# Antibody swaps against a sigma 54 modulation protein

The target was the sigma 54 modulation protein / S30EA ribosomal protein from Planctomycetota.

Target sequence (residues cited without a prefix): MQIQVTARHGHLSDETHDRVKSKVEKLLRHFDRIMSMEVVVDLQDANKPKVDLLVSAEHKHDFVAHEQTHNLMTSVEACVHKVDQQIRKYKERVIENHRDPEVKRQAAEPVVDEVDVDVDDE

Starting Fv (H: heavy, L: light, each numbered sequentially): VH: QVQLVQSGAEVKKPGSSVKVSCKASGGTFRNNVVSWVRQAPGQGLEYLGEVVVFYGSTNYNKKFKGRVTITADKSTSTAYMELSSLRSEDTAVYYCAREDLGDRGSDRGFAYWGQGTMVTVSS VL: DVVMTQSPLSLPVTLGQPASISCRSSQSLLDYDGYNYLNWFQQRPGQSPRRLIYKASNRASGVPDRFSGSGSGTDFTLKISRVEAEDVGVYYCMQSTDVPFTFGQGTKLEIK

The two are predicted to dock like this:
């Protein structure tokens, strides 16, 4: 598997590149269907780098996160957290789909997840 | 349940390499992480690195400056640690250790330990 | 790298008395998922290490309930409520929040 960390409008030191890679690699402990990971760090504003994380899984399932703060590593960790939450929800849907579909359709009221609300608006 | 069995003790000359194996049995092997830790005589524990067996992805303690190589063969459930350019201070017991994988991912603790492999580096 | 500092390094204890070991980290061990990845191990003479505590306060399977872990952020404690003869050995903390994982120096527990 290849994990790609790419800088735009600037450069990352080898040390920073390796730190970003190490942080996103934590996701490999959580989900065995990951096919690739790509991190793009946009340094157009060096004081507020923008981080995009794309995790591609089997069957064209993708998990995407964005974060922009004054601290690159804080933004990377926030992206990892957001993808981790998406993976958990995906796993929960897969587990529920192996149960009786008829009972699940009757009882399928969503449990509100504040993470989903926050991600869409920013 | 999970068992980790390591290869036998080795005596090596300075400048040579050693490759220690760690065979896992029991439990699931999917997304298992095998880590390597060493302990010099009378000393504490030191982390060398890890491999995520399914993906082959590795992380290393950079203190060893590329002298350590960790690999895995998922068809045999075996991890390997190779240490090159051996020095007398590399004399130690080398352990493999494995994390316990739960519903929400790894506990990142060393739940299971191998029996250890003594590597002696002497002229 | 995260530096782990144990105190004390030597801990003589009378049988039946409590013991307490401190571990401090140079950085917070709280990770993105809300857990502190601090582990405690026991190594009896001539044996492989044995996990006692993971995620700061969770007792591993088969570990007696006289062992407990507590703490968060940078300060962590292992307690033994009533020391028994089989508790002799060296105790290590380890952080597993960030690679490389790093260990404390060890605390040698001895019976007076």
């Amino acid at each position: 598997m290849q994990i790609q960390v790419t800088a735009r409008h600037g450069h990352l030191s080898d040390e920073t590149h390796d730190r970003v890679k190490s942080k996103v690699e934590k996701l490999l402990r959580h989900f065995d269907r990951i096919m690739s990971m790509e991190v793009v760090v946009d340094l157009q504003d060096a004081n507020k780098p923008k981080v995009d994380l794309l995790v591609s899984a089997e069957h064209k399932h993708d998990f995407v996160a964005h974060e922009q703060t004054h601290n690159l590593m804080t933004s990377v960790e926030a992206c990892v957290h957001k993808v981790d939450q998406q993976i958990r929800k995906y796993k929960e849907r897969v587990i529920e789909n192996h149960r009786d579909p008829e009972v699940k359709r009757q009882a399928a009221e969503p449990v509100v997840d504040e993470v989903d609300v926050d991600v869409d608006d920013e | 349940q999970v068992q980790l069995v390591q290869s036998g003790a080795e005596v090596k000359k300075p400048g040579s390499s050693v490759k220690v194996s760690c065979k896992a049995s029991g439990g699931t092997f999917r997304n298992n992480v095998v880590s390597w830790v060493r302990q010099a005589p009378g000393q504490g524990l030191e982390y060398l690195g890890e491999v995520v067996v399914f993906y082959g992805s590795t992380n290393y303690n950079k203190k060893f400056k590329g002298r350590v190589t960790i690999t895995a063969d998922k068809s045999t459930s075996t991890a390997y640690m190779e240490l090159s350019s051996l020095r007398s201070e590399d004399t130690a017991v080398y352990y493999c250790a494995r994390e316990d994988l739960g519903d929400r991912g790894s506990d990142r603790g060393f739940a299971y330990w191998g029996q250890g492999t003594m590597v002696t580096v002497s002229s | 790298d995260v530096v782990m500092t144990q105190s004390p390094l030597s801990l003589p204890v009378t049988l039946g008395q409590p013991a307490s070991i401190s571990c401090r980290s140079s950085q917070s061990l709280l990770d993105y998922d809300g857990y502190n990845y601090l582990n405690w191990f026991q190594q009896r003479p001539g044996q492989s290490p044995r996990r006692l505590i993971y995620k700061a306060s969770n007792r591993a399977s088969g570990v007696p309930d006289r062992f407990s872990g507590s703490g968060s952020g940078t300060d962590f404690t292992l307690k033994i409520s009533r020391v028994e003869a089989e508790d002799v050995g060296v105790y290590y903390c380890m952080q597993s929040t960030d690679v490389p994982f790093t260990f404390g120096q060890g605390t040698k527990l001895e019976i007076k």

All structures were computed, and the binding effects drawn from them are predictions that no experiment has checked.

## Round 1: H:F54R/L:Y32D

H:Phe54 grazed Asp32, while L:Tyr32 lay against Val80, His81 and Asp84, its backbone hydrogen-bonded to His81. With both replaced, predicted affinity fell sharply. The variant could not be placed reliably, though losing the L:Tyr32 ring plausibly cost packing. The starting design remained the template.

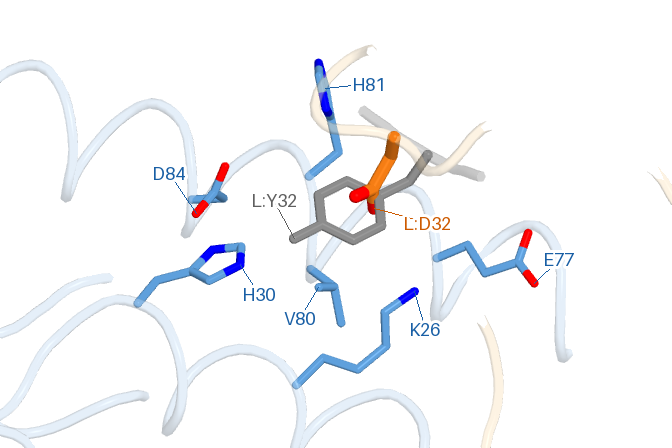
L:Y32D near Val80, His81 and Asp84, with the old side chain gray, the new one orange and target residues blue. The close-ups each come from a single predicted structure, whose polar contacts are dashed; a bond that most other predictions lack is treated as absent in the text.

## Round 2: H:R108G/L:D98S

H:Arg108 rested on Arg29, close to the like-charged Lys26, and L:Asp98 formed salt bridges with Lys23 and Lys26. The swaps were predicted to destabilize the complex greatly. No dependable structure emerged, but serine would leave those lysines short of a countercharge.

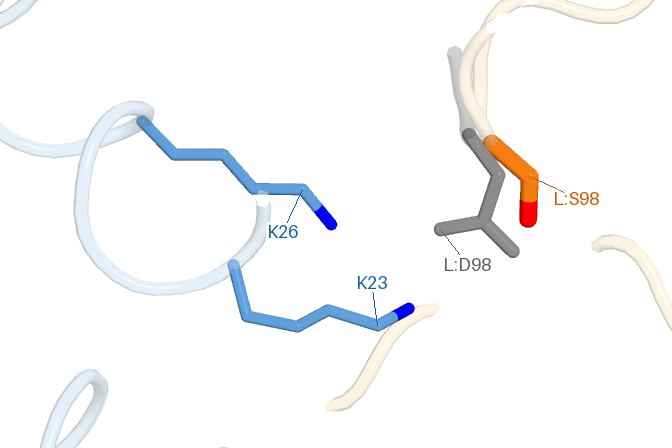
L:D98S with Lys23 and Lys26, overlaid on the template's pose.

## Round 3: H:D103Q/H:R108E

This round neutralized H:Asp103, which brushed Lys91, and reversed the charge of H:Arg108 beside Lys26 and Arg29. Predicted affinity fell steeply. The binding mode was unresolved, and the earlier contacts offered no clear explanation.

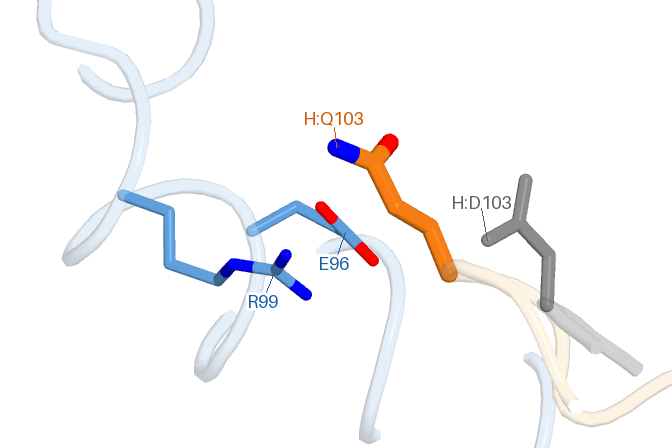
H:D103Q with Glu96 and Arg99.

## Round 4: H:Y55R/H:R108Y

H:Tyr55 touched Met1, Leu28, Asp32 and Ile34 and hydrogen-bonded to the target backbone from Phe31 to Ile34; H:Arg108 leaned on Arg29. A large fall in predicted affinity followed their replacement. The geometry was uncertain, but arginine may have suited the partly nonpolar site of H:Tyr55 poorly.

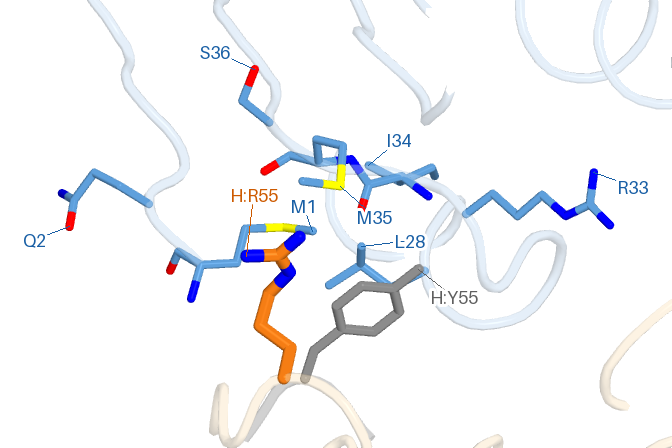
H:Y55R near Met1, Leu28, Arg33 and Ile34, overlaid on the template's pose.

## Round 5: H:N59H/L:T97M

H:Asn59 hydrogen-bonded to Glu25, and the L:Thr97 backbone to Lys26. The pair of swaps was predicted to destabilize the complex severely. Bulkier side chains might have disturbed these bonds, although no trustworthy model showed it.

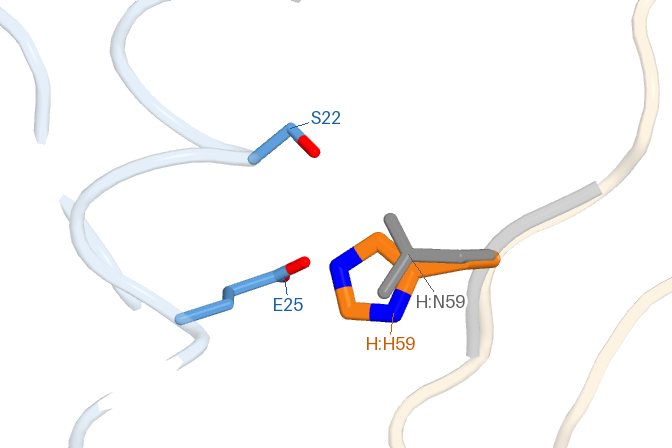
H:N59H with Ser22 and Glu25, overlaid on the template's pose.

## Round 6: H:N59L/H:S106N

Leucine replaced H:Asn59, a partner of Glu25, and asparagine replaced H:Ser106, which sat against Arg29. Predicted affinity fell far below the template's. The new contacts could not be assigned, but a leucine side chain cannot hydrogen-bond to Glu25, which may have contributed.

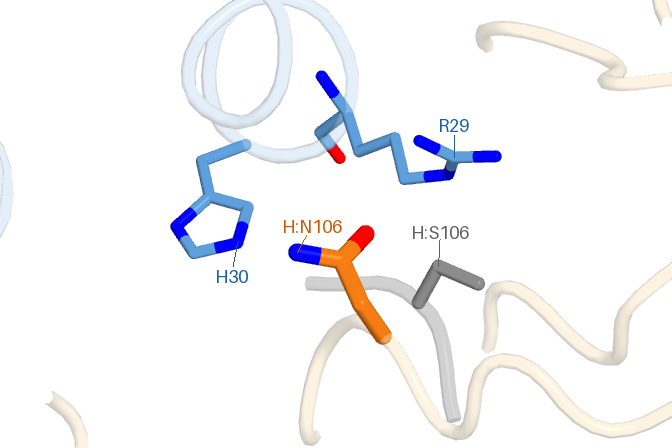
H:S106N with Arg29 and His30, overlaid on the template's pose.

## Round 7: H:Y55F/H:G105Y

H:Tyr55 bonded to the backbone of the Phe31–Ile34 loop, and H:Gly105 skimmed Arg29 and His30. Predicted affinity fell with these swaps. The placement was unclear; either the missing hydroxyl or the ring replacing glycine could have been responsible.

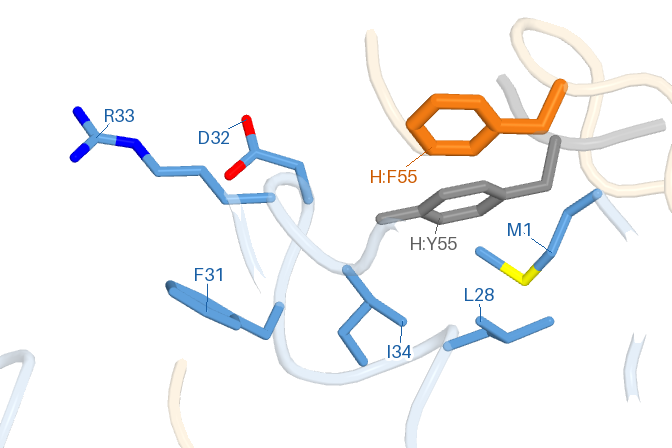
H:Y55F near Leu28 and Phe31–Ile34, overlaid on the template's pose.

## Round 8: L:T97Q/L:V99N

L:Thr97 engaged Lys26 through its backbone, and L:Val99 lightly touched Ser22. Amides at both positions were predicted to destabilize the complex strongly. Without a reliable structure, the cause stayed open.

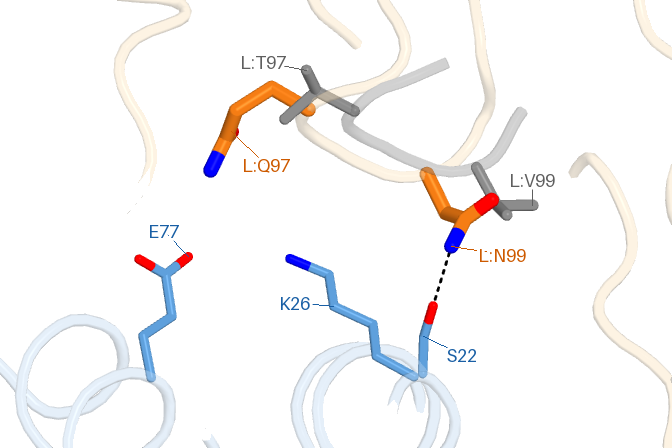
L:T97Q/L:V99N with Ser22, Lys26 and Glu77.

## Round 9: H:V33I/L:D98G

H:Val33 abutted Arg29, while L:Asp98 paired with Lys23 and Lys26. Predicted affinity fell heavily, and no orientation was convincing. As in round 2, removing the carboxylate was a plausible cause, though neither round isolated it.

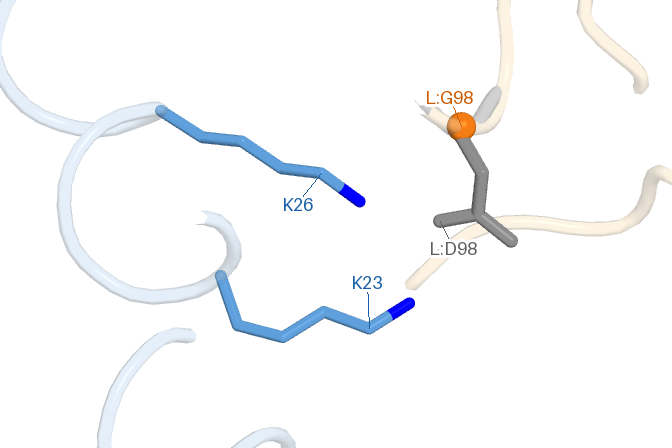
L:D98G with Lys23 and Lys26, overlaid on the template's pose.

## Round 10: H:V52Y/L:Y32W

H:Val52 only just reached Leu28, and L:Tyr32 covered Val80, His81 and Asp84. When both were enlarged, predicted affinity rose sharply, and the variant became the template.

H:Tyr52 packed against Glu25, Leu28 and Arg29, hydrogen-bonding to Arg29 and the Glu25 backbone. L:Trp32 covered its predecessor's patch and extended to His30. Larger aromatics probably filled unused space along the target's helices, with tyrosine adding polar anchoring, but their separate contributions were unknown.

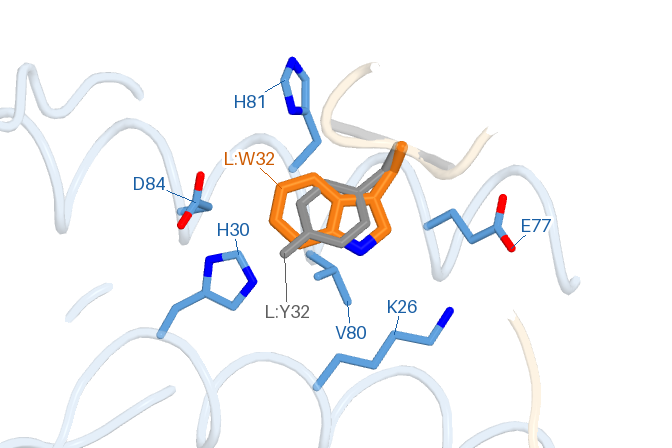
L:Y32W with His30, Val80, His81 and Asp84.

## Round 11: H:F29S/H:R108G

H:Phe29 had no persistent target contact, and H:Arg108 lay on Arg29 near Lys26. The swaps were predicted to stabilize the complex, and both entered the template.

Neither new residue touched the target consistently. Elsewhere, H:Arg30 gained packing against Asp32 and a hydrogen bond to its backbone, H:Asn31 bonded to the Leu28 backbone, and L:Asp98 lost its bridge to Lys26. Relief of charge repulsion or a resettling of the first heavy-chain loop may have helped. H:R108G had also appeared in round 2, so the outcome evidently depended on its partner swap or the template.

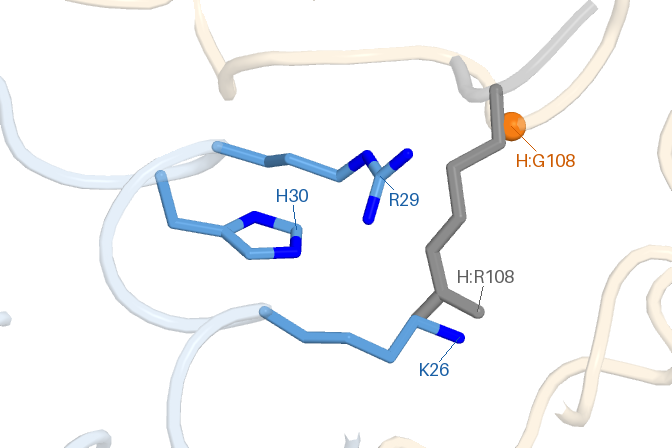
H:R108G with Lys26, Arg29 and His30.

## Round 12: H:R104M/L:T97N

Both original residues hydrogen-bonded through their backbones, H:Arg104 to His30 and L:Thr97 to Lys23 and Lys26. Predicted affinity fell, and the template was kept.

L:Asn97 preserved its bonds, whereas H:Met104 packed against Lys91 instead. The H:Asn31 bond to the Leu28 backbone, the H:Tyr52 bond to the Glu25 backbone and a salt bridge from H:Lys65 to Asp18 disappeared, while H:Arg30 approached the like-charged Arg33. The cost therefore seemed to be spread across the interface.

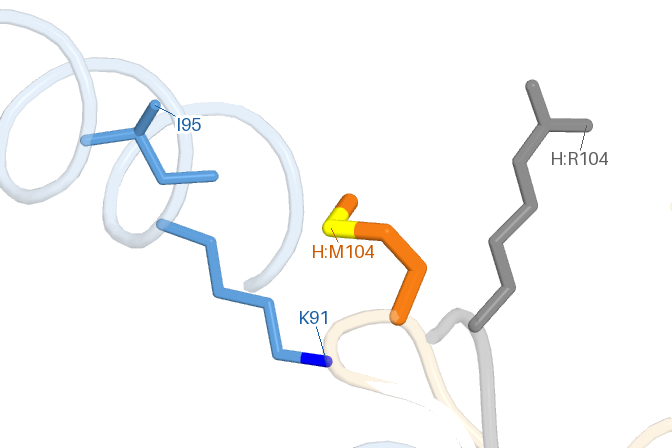
H:R104M with Lys91 and Ile95.

## Round 13: H:G105W/L:W32L

H:Gly105 lay at the edge of Arg29 and His30, and L:Trp32 spanned His30, Val80, His81 and Asp84. This combination was predicted to destabilize the complex greatly.

H:Trp105 found no lasting partner, and L:Leu32 merely grazed Glu77 and His81. The binder shifted, losing the H:Glu50 salt bridge to Arg29 and the bonds to the Glu25 and Leu28 backbones. Leucine may have lacked the broad ring this patch favored, or tryptophan may have distorted the heavy-chain loop.

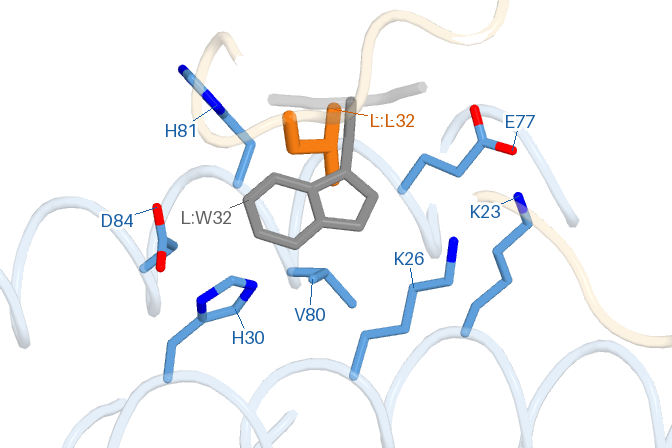
L:W32L with His30, Glu77, Val80, His81 and Asp84.

## Round 14: H:N31Y/L:S96Y

H:Asn31 bonded to the Leu28 and Arg29 backbones and touched Asp32; L:Ser96 made marginal contact with Lys26. Tyrosines at both sites brought a steep fall in predicted affinity.

H:Tyr31 held no stable contact, L:Tyr96 still only brushed Lys26, and H:Tyr52 lost its bond to the Glu25 backbone. A ring probably could not fit where the compact amide had reached the target's main chain.

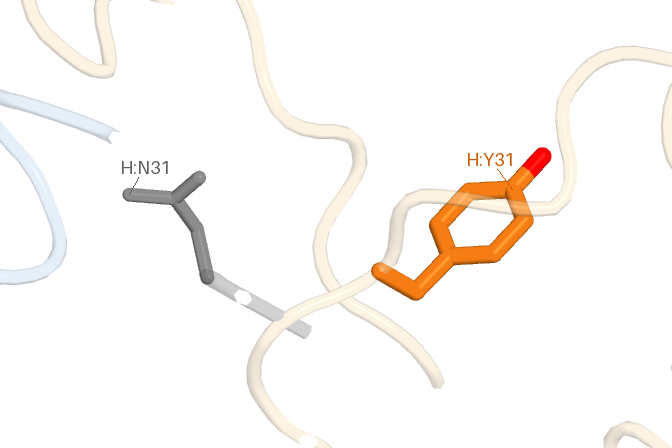
H:N31Y, with the template overlaid on the new pose and no target residue near enough to draw.

## Round 15: H:Y55F/L:D31N

H:Tyr55 now rested on Leu28 and bonded to the Ile34 backbone, while L:Asp31 bridged Lys23 and Lys26 near the like-charged Glu77. Predicted affinity fell drastically, leaving no credible arrangement. Both swaps roughly preserved shape, which suggested that the hydroxyl, the charge or both mattered.

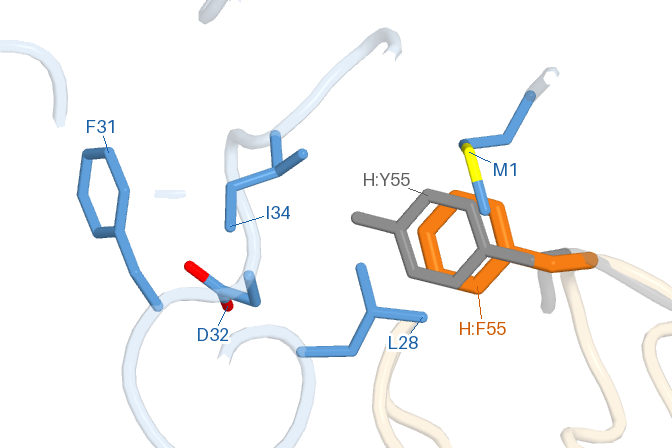
H:Y55F with Met1, Leu28, Phe31, Asp32 and Ile34.

## Round 16: H:Y52R/L:Y37R

H:Tyr52 nestled among Glu25, Leu28 and Arg29, and L:Tyr37 scarcely met Lys26. The arginines were predicted to destabilize the complex severely.

H:Arg52 still packed against Glu25 and Leu28 and formed a salt bridge with Glu25, but it brought positive charge beside Arg29. L:Arg37 had no consistent partner. H:Val33 lost its packing against Arg29, H:Ser106 its backbone bond to Arg29, and H:Ser57 its bond to Lys21. Disruption around Arg29 likely outweighed the new ion pair.

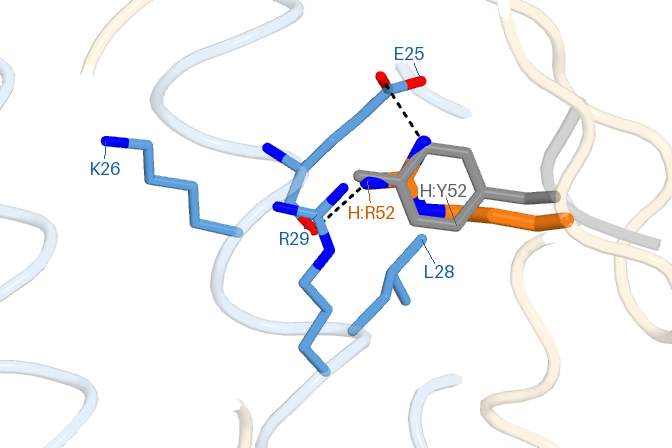
H:Y52R with Glu25, Lys26, Leu28 and Arg29.

## H:F29S/H:V52Y/H:R108G/L:Y32W

The best design was the template from round 11, with predicted affinity far above that of the starting Fv.

Final sequence: VH: QVQLVQSGAEVKKPGSSVKVSCKASGGTSRNNVVSWVRQAPGQGLEYLGEVYVFYGSTNYNKKFKGRVTITADKSTSTAYMELSSLRSEDTAVYYCAREDLGDRGSDGGFAYWGQGTMVTVSS VL: DVVMTQSPLSLPVTLGQPASISCRSSQSLLDWDGYNYLNWFQQRPGQSPRRLIYKASNRASGVPDRFSGSGSGTDFTLKISRVEAEDVGVYYCMQSTDVPFTFGQGTKLEIK

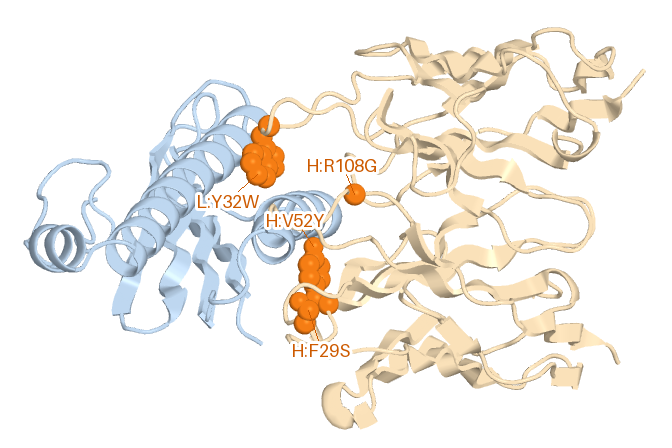
The final complex, with the target pale blue, the binder pale orange and side chains changed from the start as orange spheres.

The predictions favored a binder that surrounded Arg29, with acids at H:Glu50 and H:Glu99, small side chains at H:Val33 and H:Ser106, and a hydrogen-bonding aromatic at H:Tyr52. Nearby, they favored a compact amide at H:Asn31 and a hydroxyl-bearing ring at H:Tyr55 to reach the target backbone, with polar H:Ser57 and H:Asn59 facing Lys21 and Glu25. On the light chain, the preferred design set L:Asp31 and L:Asp98 against the Lys23/Lys26 patch and laid the broad ring of L:Trp32 across His30, Val80, His81 and Asp84.

The models disfavored designs that removed those light-chain acids, dropped the H:Tyr55 hydroxyl, replaced interface aromatics with charged or aliphatic residues, or added bulk at H:Asn31, H:Gly105 or L:Thr97. Extra positive charge beside Arg29 also looked unfavorable. Because every round paired two swaps, each of these preferences remained an inference.